Antibody Fv variants against a phosphopantetheine binding protein from Eubacteriales

The binder covers a largely helical surface of a phosphopantetheine binding protein from Eubacteriales, along with the adjoining loops. This surface mixes exposed hydrophobic side chains with polar and charged ones, and most of the charges are negative.

Target sequence: MQLTDDMILSLIANACGTPRALEEGMDLIESGLMDSLARITLFEGLEDLGVELSPTQLAPDALRSAPAILAAVHAAL

Starting Fv: VH: QVQLVQSGAEVKKPGASVKVSCKAFGYTFTRHILHWVRQAPGQGLEWVGWILPNSGRAKYAQKFQGRVTMTRDTSISTAYMELSRLRSDDTAVYYCARLANHGLYDYFDVWGQGTMVTVSS VL: DIQMTQSPSSVSASVGDRVTIACRASQDIGLDLNWYQQRPGKAPQLLIYAASSLYSGVPSRFSGSGSGTDFTLTINSLQPEDFATYYCQQYDWRGFTFGGGTKLEIK

Here is the predicted structure of the unmutated complex.
Amino acid sequence: MQLTDDMILSLIANACGTPRALEEGMDLIESGLMDSLARITLFEGLEDLGVELSPTQLAPDALRSAPAILAAVHAAL
Amino acid sequence: QVQLVQSGAEVKKPGASVKVSCKAFGYTFTRHILHWVRQAPGQGLEWVGWILPNSGRAKYAQKFQGRVTMTRDTSISTAYMELSRLRSDDTAVYYCARLANHGLYDYFDVWGQGTMVTVSS
Amino acid sequence: DIQMTQSPSSVSASVGDRVTIACRASQDIGLDLNWYQQRPGKAPQLLIYAASSLYSGVPSRFSGSGSGTDFTLTINSLQPEDFATYYCQQYDWRGFTFGGGTKLEIK
């Protein structure tokens, strides 16, 4: 199965519990959408898709927005 | 008044199983990840695993994989840790601990009082 | 697995002293390190999160520093209630690892 950006975006929305997570300009951290439960759900879902994000390479800002998460996933490929 | 209250001390023989409970008070049980941490007498802290109370999904430290099962009952805000095929070196105090769920960082902000499990023949 | 090595394993000090406790990670963990205090017979309590952030209600005589692999907890002007065991702890969504602990004893 080939990983697409739409699959990653769906995972972000599911992890945050709302499609609002994908809205332009959404700050997932300041809004409270990317809490610890969302982070674990996201990382588990990415691992299920074959993506392993390095904890030592993720700054807190790497999870601040859907575009930042997409960039982090692409860098790990 | 956020609180985690654990079940009482257990004495078991080698080869048996033990199930420790952890009841949550004063917060929304399904909004915080619960962890289990143990401490053998005179020894340091050892992470056992976590459970997501909303889904029941759990992850275990490699050392315990195959011997530990973490479950919960959301209707009574209670988490459980079951450890099977007990050995004498499983003798420890077992803690449940709540992961904080506000802010960017992961830490245990509330701990249960601990449950002593003694494994002896 | 990430290994966390604490040093020293024990330290003797007097009320009013300054104490420094070290924690080393086997690989770069950024700022993903917490410090806990455990008094005898009690569950651990959080002191410092994210390497250097003081948890609410913790006295300002506690401070944390470091990043990457080398971290330090400093206690300035020790008080009688500070004689306890201190643990560093790395966090990662896959799992958590504690250091071996540092017992701080009255001299």

All structures and outcomes here come from computation, and none is measured in an assay. Numbering is sequential along each chain and follows no antibody scheme. Binder residues are marked heavy or light, and all others belong to the target.

1. Upon the edit heavy N101→F in CDR-H3, the complex is predicted to form far less readily than with the starting design. The asparagine lies against target D35 and hydrogen bonds to it and to the backbone of S36. Phenylalanine yields no reliable model of the complex, so its contacts cannot be described. A bulky ring with no hydrogen bonding groups probably suits this polar site poorly. The starting design is retained.

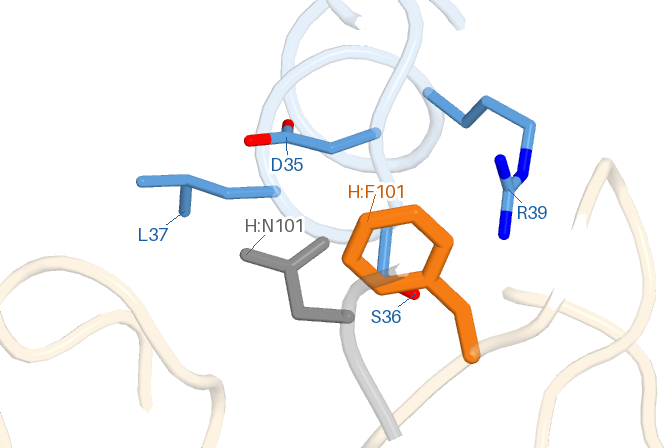
Heavy N101→F is shown with the old side chain in gray, the new one in orange and target D35, S36, L37 and R39 in blue. The close-ups each come from a single predicted structure, whose polar contacts are dashed; the text goes by what most predictions agree on, which may be fewer bonds.

2. For the heavy I33→L mutant in CDR-H1, computed binding is about level with the starting design. Both isomers rest against target L37 and I40, suggesting that this hydrophobic patch accepts either branching pattern. Elsewhere, light W93 loses contact with E47 at no evident cost. The edit is not kept.

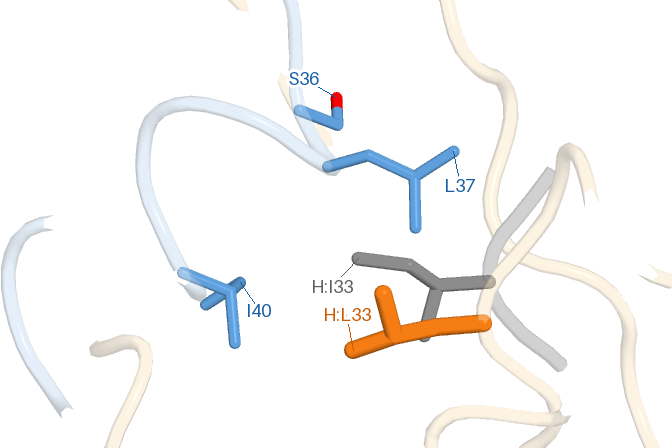
Heavy I33→L is shown with target S36, L37 and I40.

3. Should light W93→Y be made in CDR-L3, recognition of the target is expected to improve. Tryptophan lies against target F43, E44 and E47. Tyrosine keeps F43 and E44, also reaches I40 and P55, and hydrogen bonds to E47. A phenol plausibly suits this mixed site because it offers a ring to the nonpolar residues and a hydroxyl to the carboxylate. This mutant becomes the best design so far.

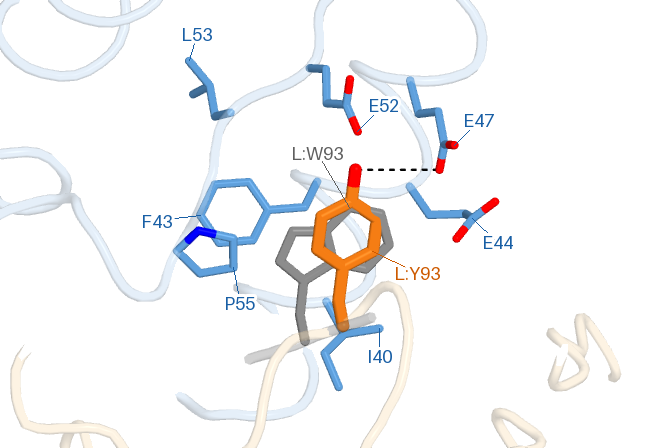
Light W93→Y is shown with target I40, F43, E44, E47 and P55.

4. Heavy L104→G in CDR-H3 is examined together with the reversion light Y93→W, and the prediction is reduced binding relative to the best design so far. Glycine gives up the leucine's hydrophobic contact with target I29 and only grazes R39. The tryptophan meets I40, F43 and P55 but lacks the E44 contact and the hydrogen bond to E47. Heavy I33 gains contact with S36, while heavy W50 parts from E44 and the salt bridges from heavy R31 to D35 and heavy K59 to E47 disappear. Mutant 3 implicates the reversion, but the glycine's share is unresolved. Neither edit is kept.

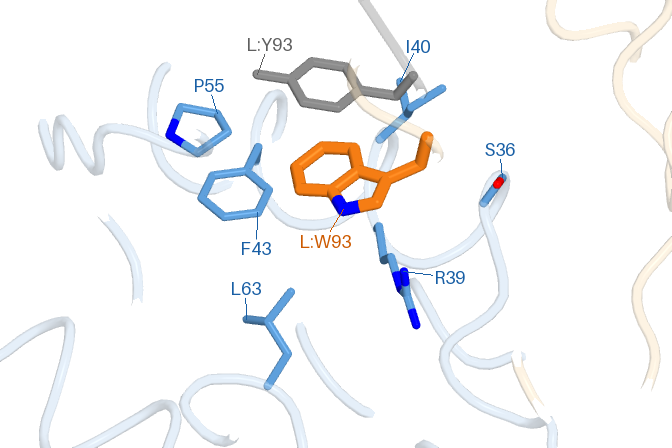
Light Y93→W is shown with the old binder laid onto the new pose, near target I40, F43 and P55.

5. Upon combining light D32→E in CDR-L1 with light Y93→W, the complex is predicted to form less readily than with the best design so far. The aspartate touches target T56, whereas the longer glutamate finds no stable partner. Tryptophan covers much the same surface as tyrosine but makes no hydrogen bond to E47, and light D92 loses contact with P55. The reversion could account for the decline, so the effect of the glutamate remains open. Both edits are set aside.

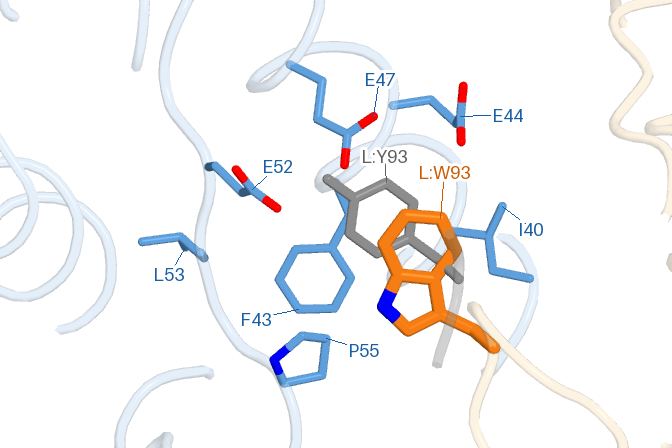
Light Y93→W is shown with target I40, F43, E44, E47 and P55.

6. Binding is modelled for the heavy N54→V mutant in CDR-H2, and the result is near parity with the best design so far. Asparagine rests against target L37, which valine only brushes despite being more hydrophobic. Light R94 also loses its close packing with E52. Neither change appears to matter much, and the asparagine stays.

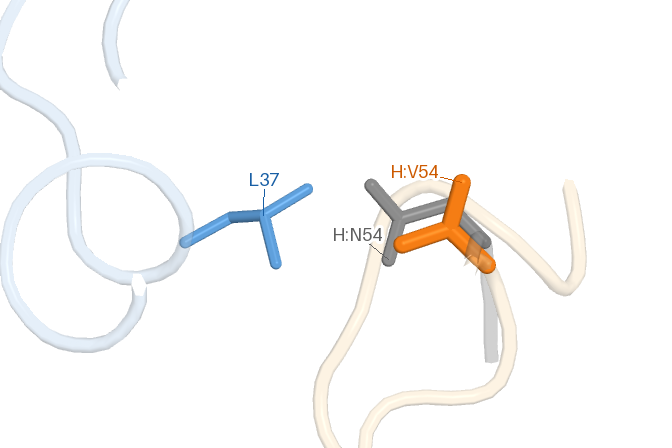
Heavy N54→V is shown with target L37.

7. Should heavy D106→I be made in CDR-H3, recognition is expected to deteriorate sharply. In the best design so far, the aspartate hydrogen bonds to target S36 and forms a salt bridge with R39. The isoleucine mutant cannot be placed on the target with confidence. A hydrocarbon side chain can supply neither interaction and would probably leave these polar groups poorly satisfied. The aspartate is retained.

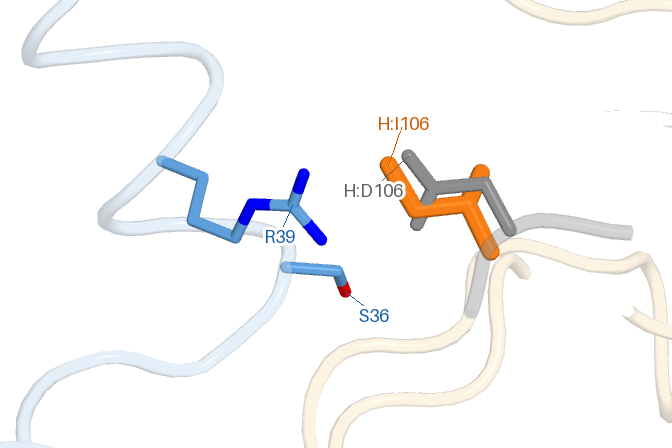
Heavy D106→I is shown with target S36 and R39.

8. Heavy H102→D in CDR-H3 is examined, and the prediction is essentially unchanged binding. Neither histidine nor aspartate makes a lasting contact with the target, which probably explains why an added negative charge is tolerated near an acidic surface. The edit is not carried forward.

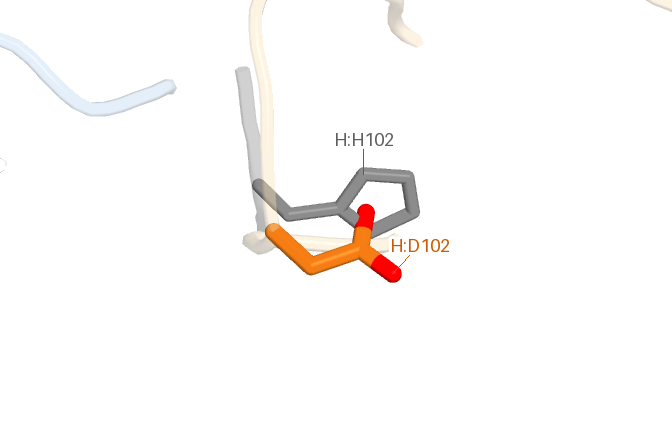
Heavy H102→D is shown with no target residue close enough to be drawn.

9. Upon combining heavy I33→V in CDR-H1 with heavy G103→P in CDR-H3, the complex is predicted to form more readily. Valine preserves the contacts with target L37 and I40, and proline preserves the glycine's backbone hydrogen bond to R39. The new interactions come from neighboring heavy H102, whose backbone now hydrogen bonds to R39 and to both the backbone and side chain of S36. Proline may restrain the loop in a shape that presents these groups, although neither edit is tested alone. Both enter the best design so far.

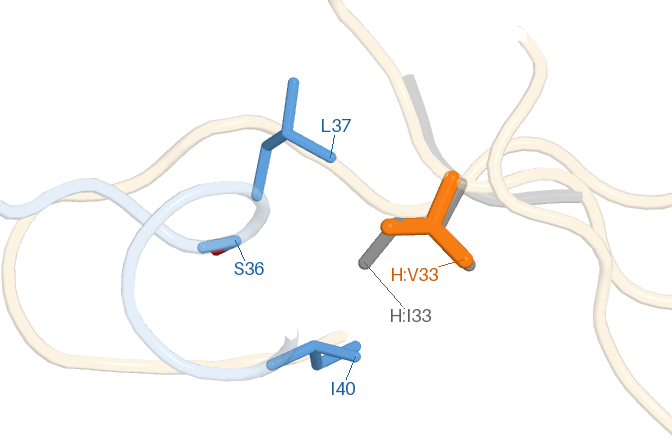
Heavy I33→V is shown with target S36, L37 and I40.

10. For the mutant pairing heavy P103→Y in CDR-H3 with light R94→N in CDR-L3, computed binding shows a large loss relative to the best design so far. Tyrosine keeps the backbone hydrogen bond to target R39 and adds contact with I29. The short, neutral asparagine gives up the arginine's salt bridge to E52 and finds no steady replacement. Lost charge pairing and a less restrained CDR-H3 may both contribute, but their shares cannot be separated. Neither edit is kept.

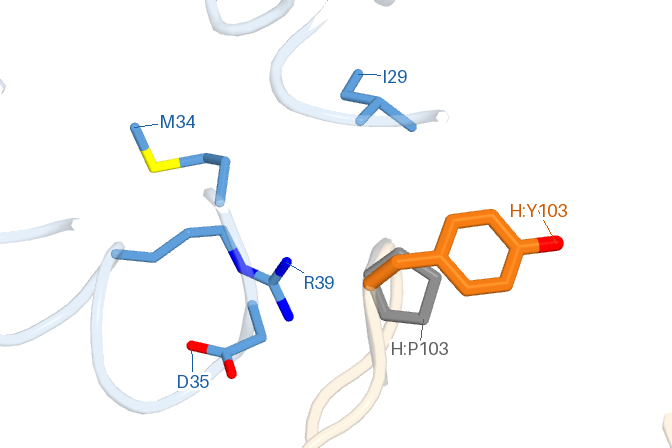
Heavy P103→Y is shown with target I29, M34, D35 and R39.

11. Should heavy L52→I be made in CDR-H2, recognition is expected to improve. Leucine and isoleucine both sit against target I40, so the contacts do not explain the gain. Branching closer to the backbone may give a snugger fit, though this is conjecture. The edit joins the best design so far.

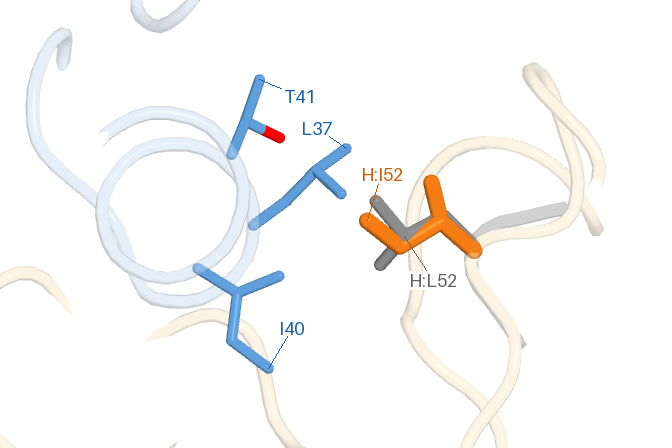
Heavy L52→I is shown with target L37, I40 and T41.

12. Heavy P103→L in CDR-H3 is examined alone, and the prediction is reduced binding. Leucine retains the backbone hydrogen bond to target R39 and adds contacts with I29, G32 and D35. As with tyrosine in mutant 10, touching more of the target does not yield a better design. Proline's influence on loop shape plausibly matters more than extra side-chain contact, and it is retained.

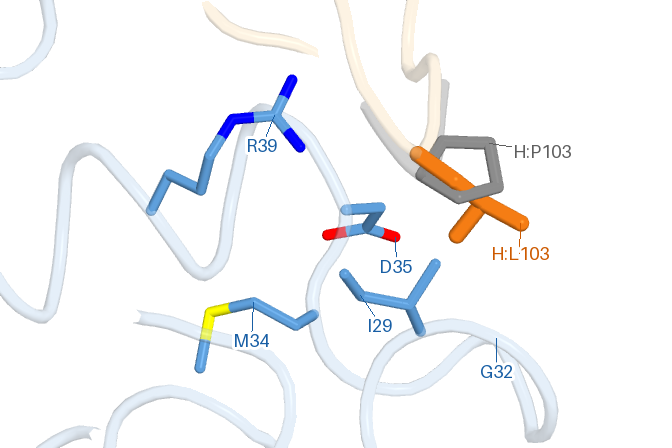
Heavy P103→L is shown with target I29, G32, D35 and R39.

13. Upon the edit heavy R57→Q in CDR-H2, the complex is predicted to form less readily. Arginine lies along target E44 and forms salt bridges with E44 and D48. Glutamine makes only glancing contact with E44, and light Y93 loses its hydrogen bond to E47. These acidic residues, a helical turn apart, appear to favor a long cationic partner over a neutral polar one. The arginine stays.

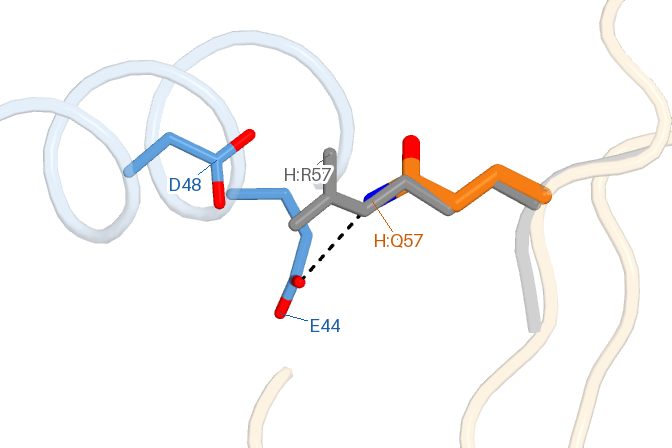
Heavy R57→Q is shown with target E44 and D48.

14. Binding is modelled for the light Y91→F mutant in CDR-L3, and the result is near parity with the best design so far. Tyrosine only skims target I40, and phenylalanine has no persistent contact, so the hydroxyl seems dispensable. Heavy N101 also loses its hydrogen bond to D35, suggesting that this bond alone does not explain mutant 1. The edit is not kept.

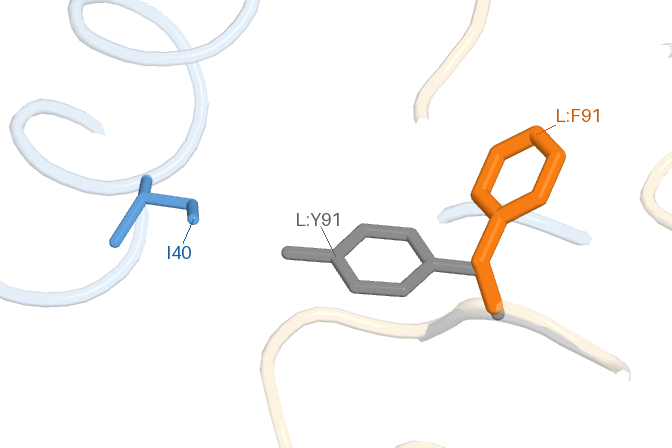
Light Y91→F is shown with target I40.

15. Should heavy W50→K in CDR-H2 and heavy L104→V in CDR-H3 be made together, recognition is expected to deteriorate greatly. Tryptophan lies across target I40 and E44. Lysine instead forms a salt bridge with E44, while heavy K59 loses its own bridge to that residue and merely rests against it. Heavy V33 and heavy I52 both lose contact with I40. The new valine lacks the leucine's contact with I29 and scarcely reaches R39. Disrupted hydrophobic packing around I40 is a plausible cause, but the edits are not separated here. Both are discarded.

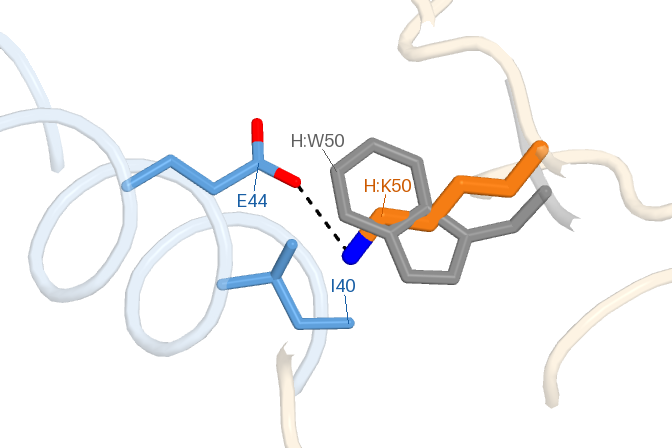
Heavy W50→K is shown with target I40 and E44.

16. Heavy W50→Y in CDR-H2 is examined, and the prediction is reduced binding. Tyrosine still contacts target I40 and E44 and adds a hydrogen bond to E44. However, heavy K59 loses its salt bridge to E44, and light Y93 loses both its E44 contact and its hydrogen bond to E47. The new hydroxyl may compete for a carboxylate that is already well paired, or the smaller ring may support its neighbors less well. The tryptophan is retained.

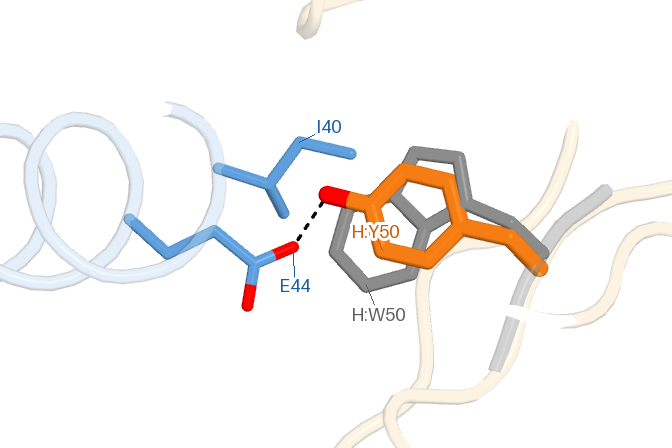
Heavy W50→Y is shown with target I40 and E44.

The best design overall is mutant 11, which carries heavy I33→V, heavy L52→I, heavy G103→P and light W93→Y. It is predicted to bind far better than the starting design, and its interface is modelled with confidence.

Final Fv: VH: QVQLVQSGAEVKKPGASVKVSCKAFGYTFTRHVLHWVRQAPGQGLEWVGWIIPNSGRAKYAQKFQGRVTMTRDTSISTAYMELSRLRSDDTAVYYCARLANHPLYDYFDVWGQGTMVTVSS VL: DIQMTQSPSSVSASVGDRVTIACRASQDIGLDLNWYQQRPGKAPQLLIYAASSLYSGVPSRFSGSGSGTDFTLTINSLQPEDFATYYCQQYDYRGFTFGGGTKLEIK

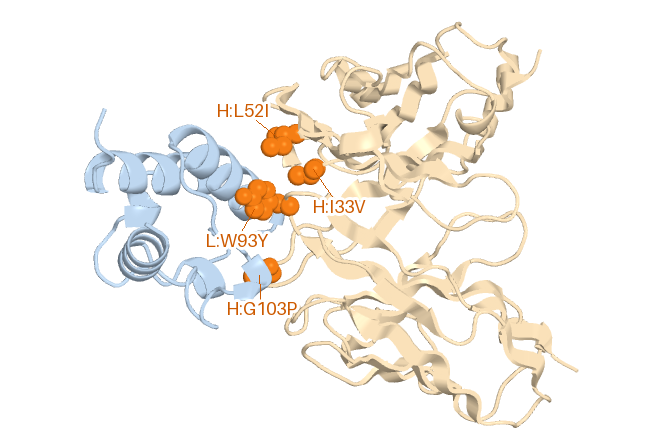
The whole final complex is shown with the target in pale blue, the binder in pale orange and the side chains that differ from the start as orange spheres.

The predictions favor a binder that matches each part of this surface in turn. Around target D35, S36 and R39, they favor compact polar side chains at heavy N101 and heavy D106, supported by hydrogen bonds from the CDR-H3 backbone. Proline is preferred to leucine at heavy position 103, possibly for the shape it gives the loop. Over target L37 and I40, the favored cover is hydrophobic, with the large ring of heavy W50 beside the branched side chains of heavy V33 and heavy I52.

Along the acidic stretch of target E44, E47, D48 and E52, the favored design presents long cationic side chains at heavy R57, heavy K59 and light R94, although only heavy R57 is tested alone. Tyrosine is preferred to tryptophan at light position 93, where its ring meets F43 and P55 and its hydroxyl can pair with E47. Heavy positions 54 and 102 and light position 91 tolerate the substitutions tried. The predictions argue against hydrophobic replacements for the polar CDR-H3 anchors, against neutralizing heavy R57 or shrinking heavy W50, and against adding a contact at the expense of those around it.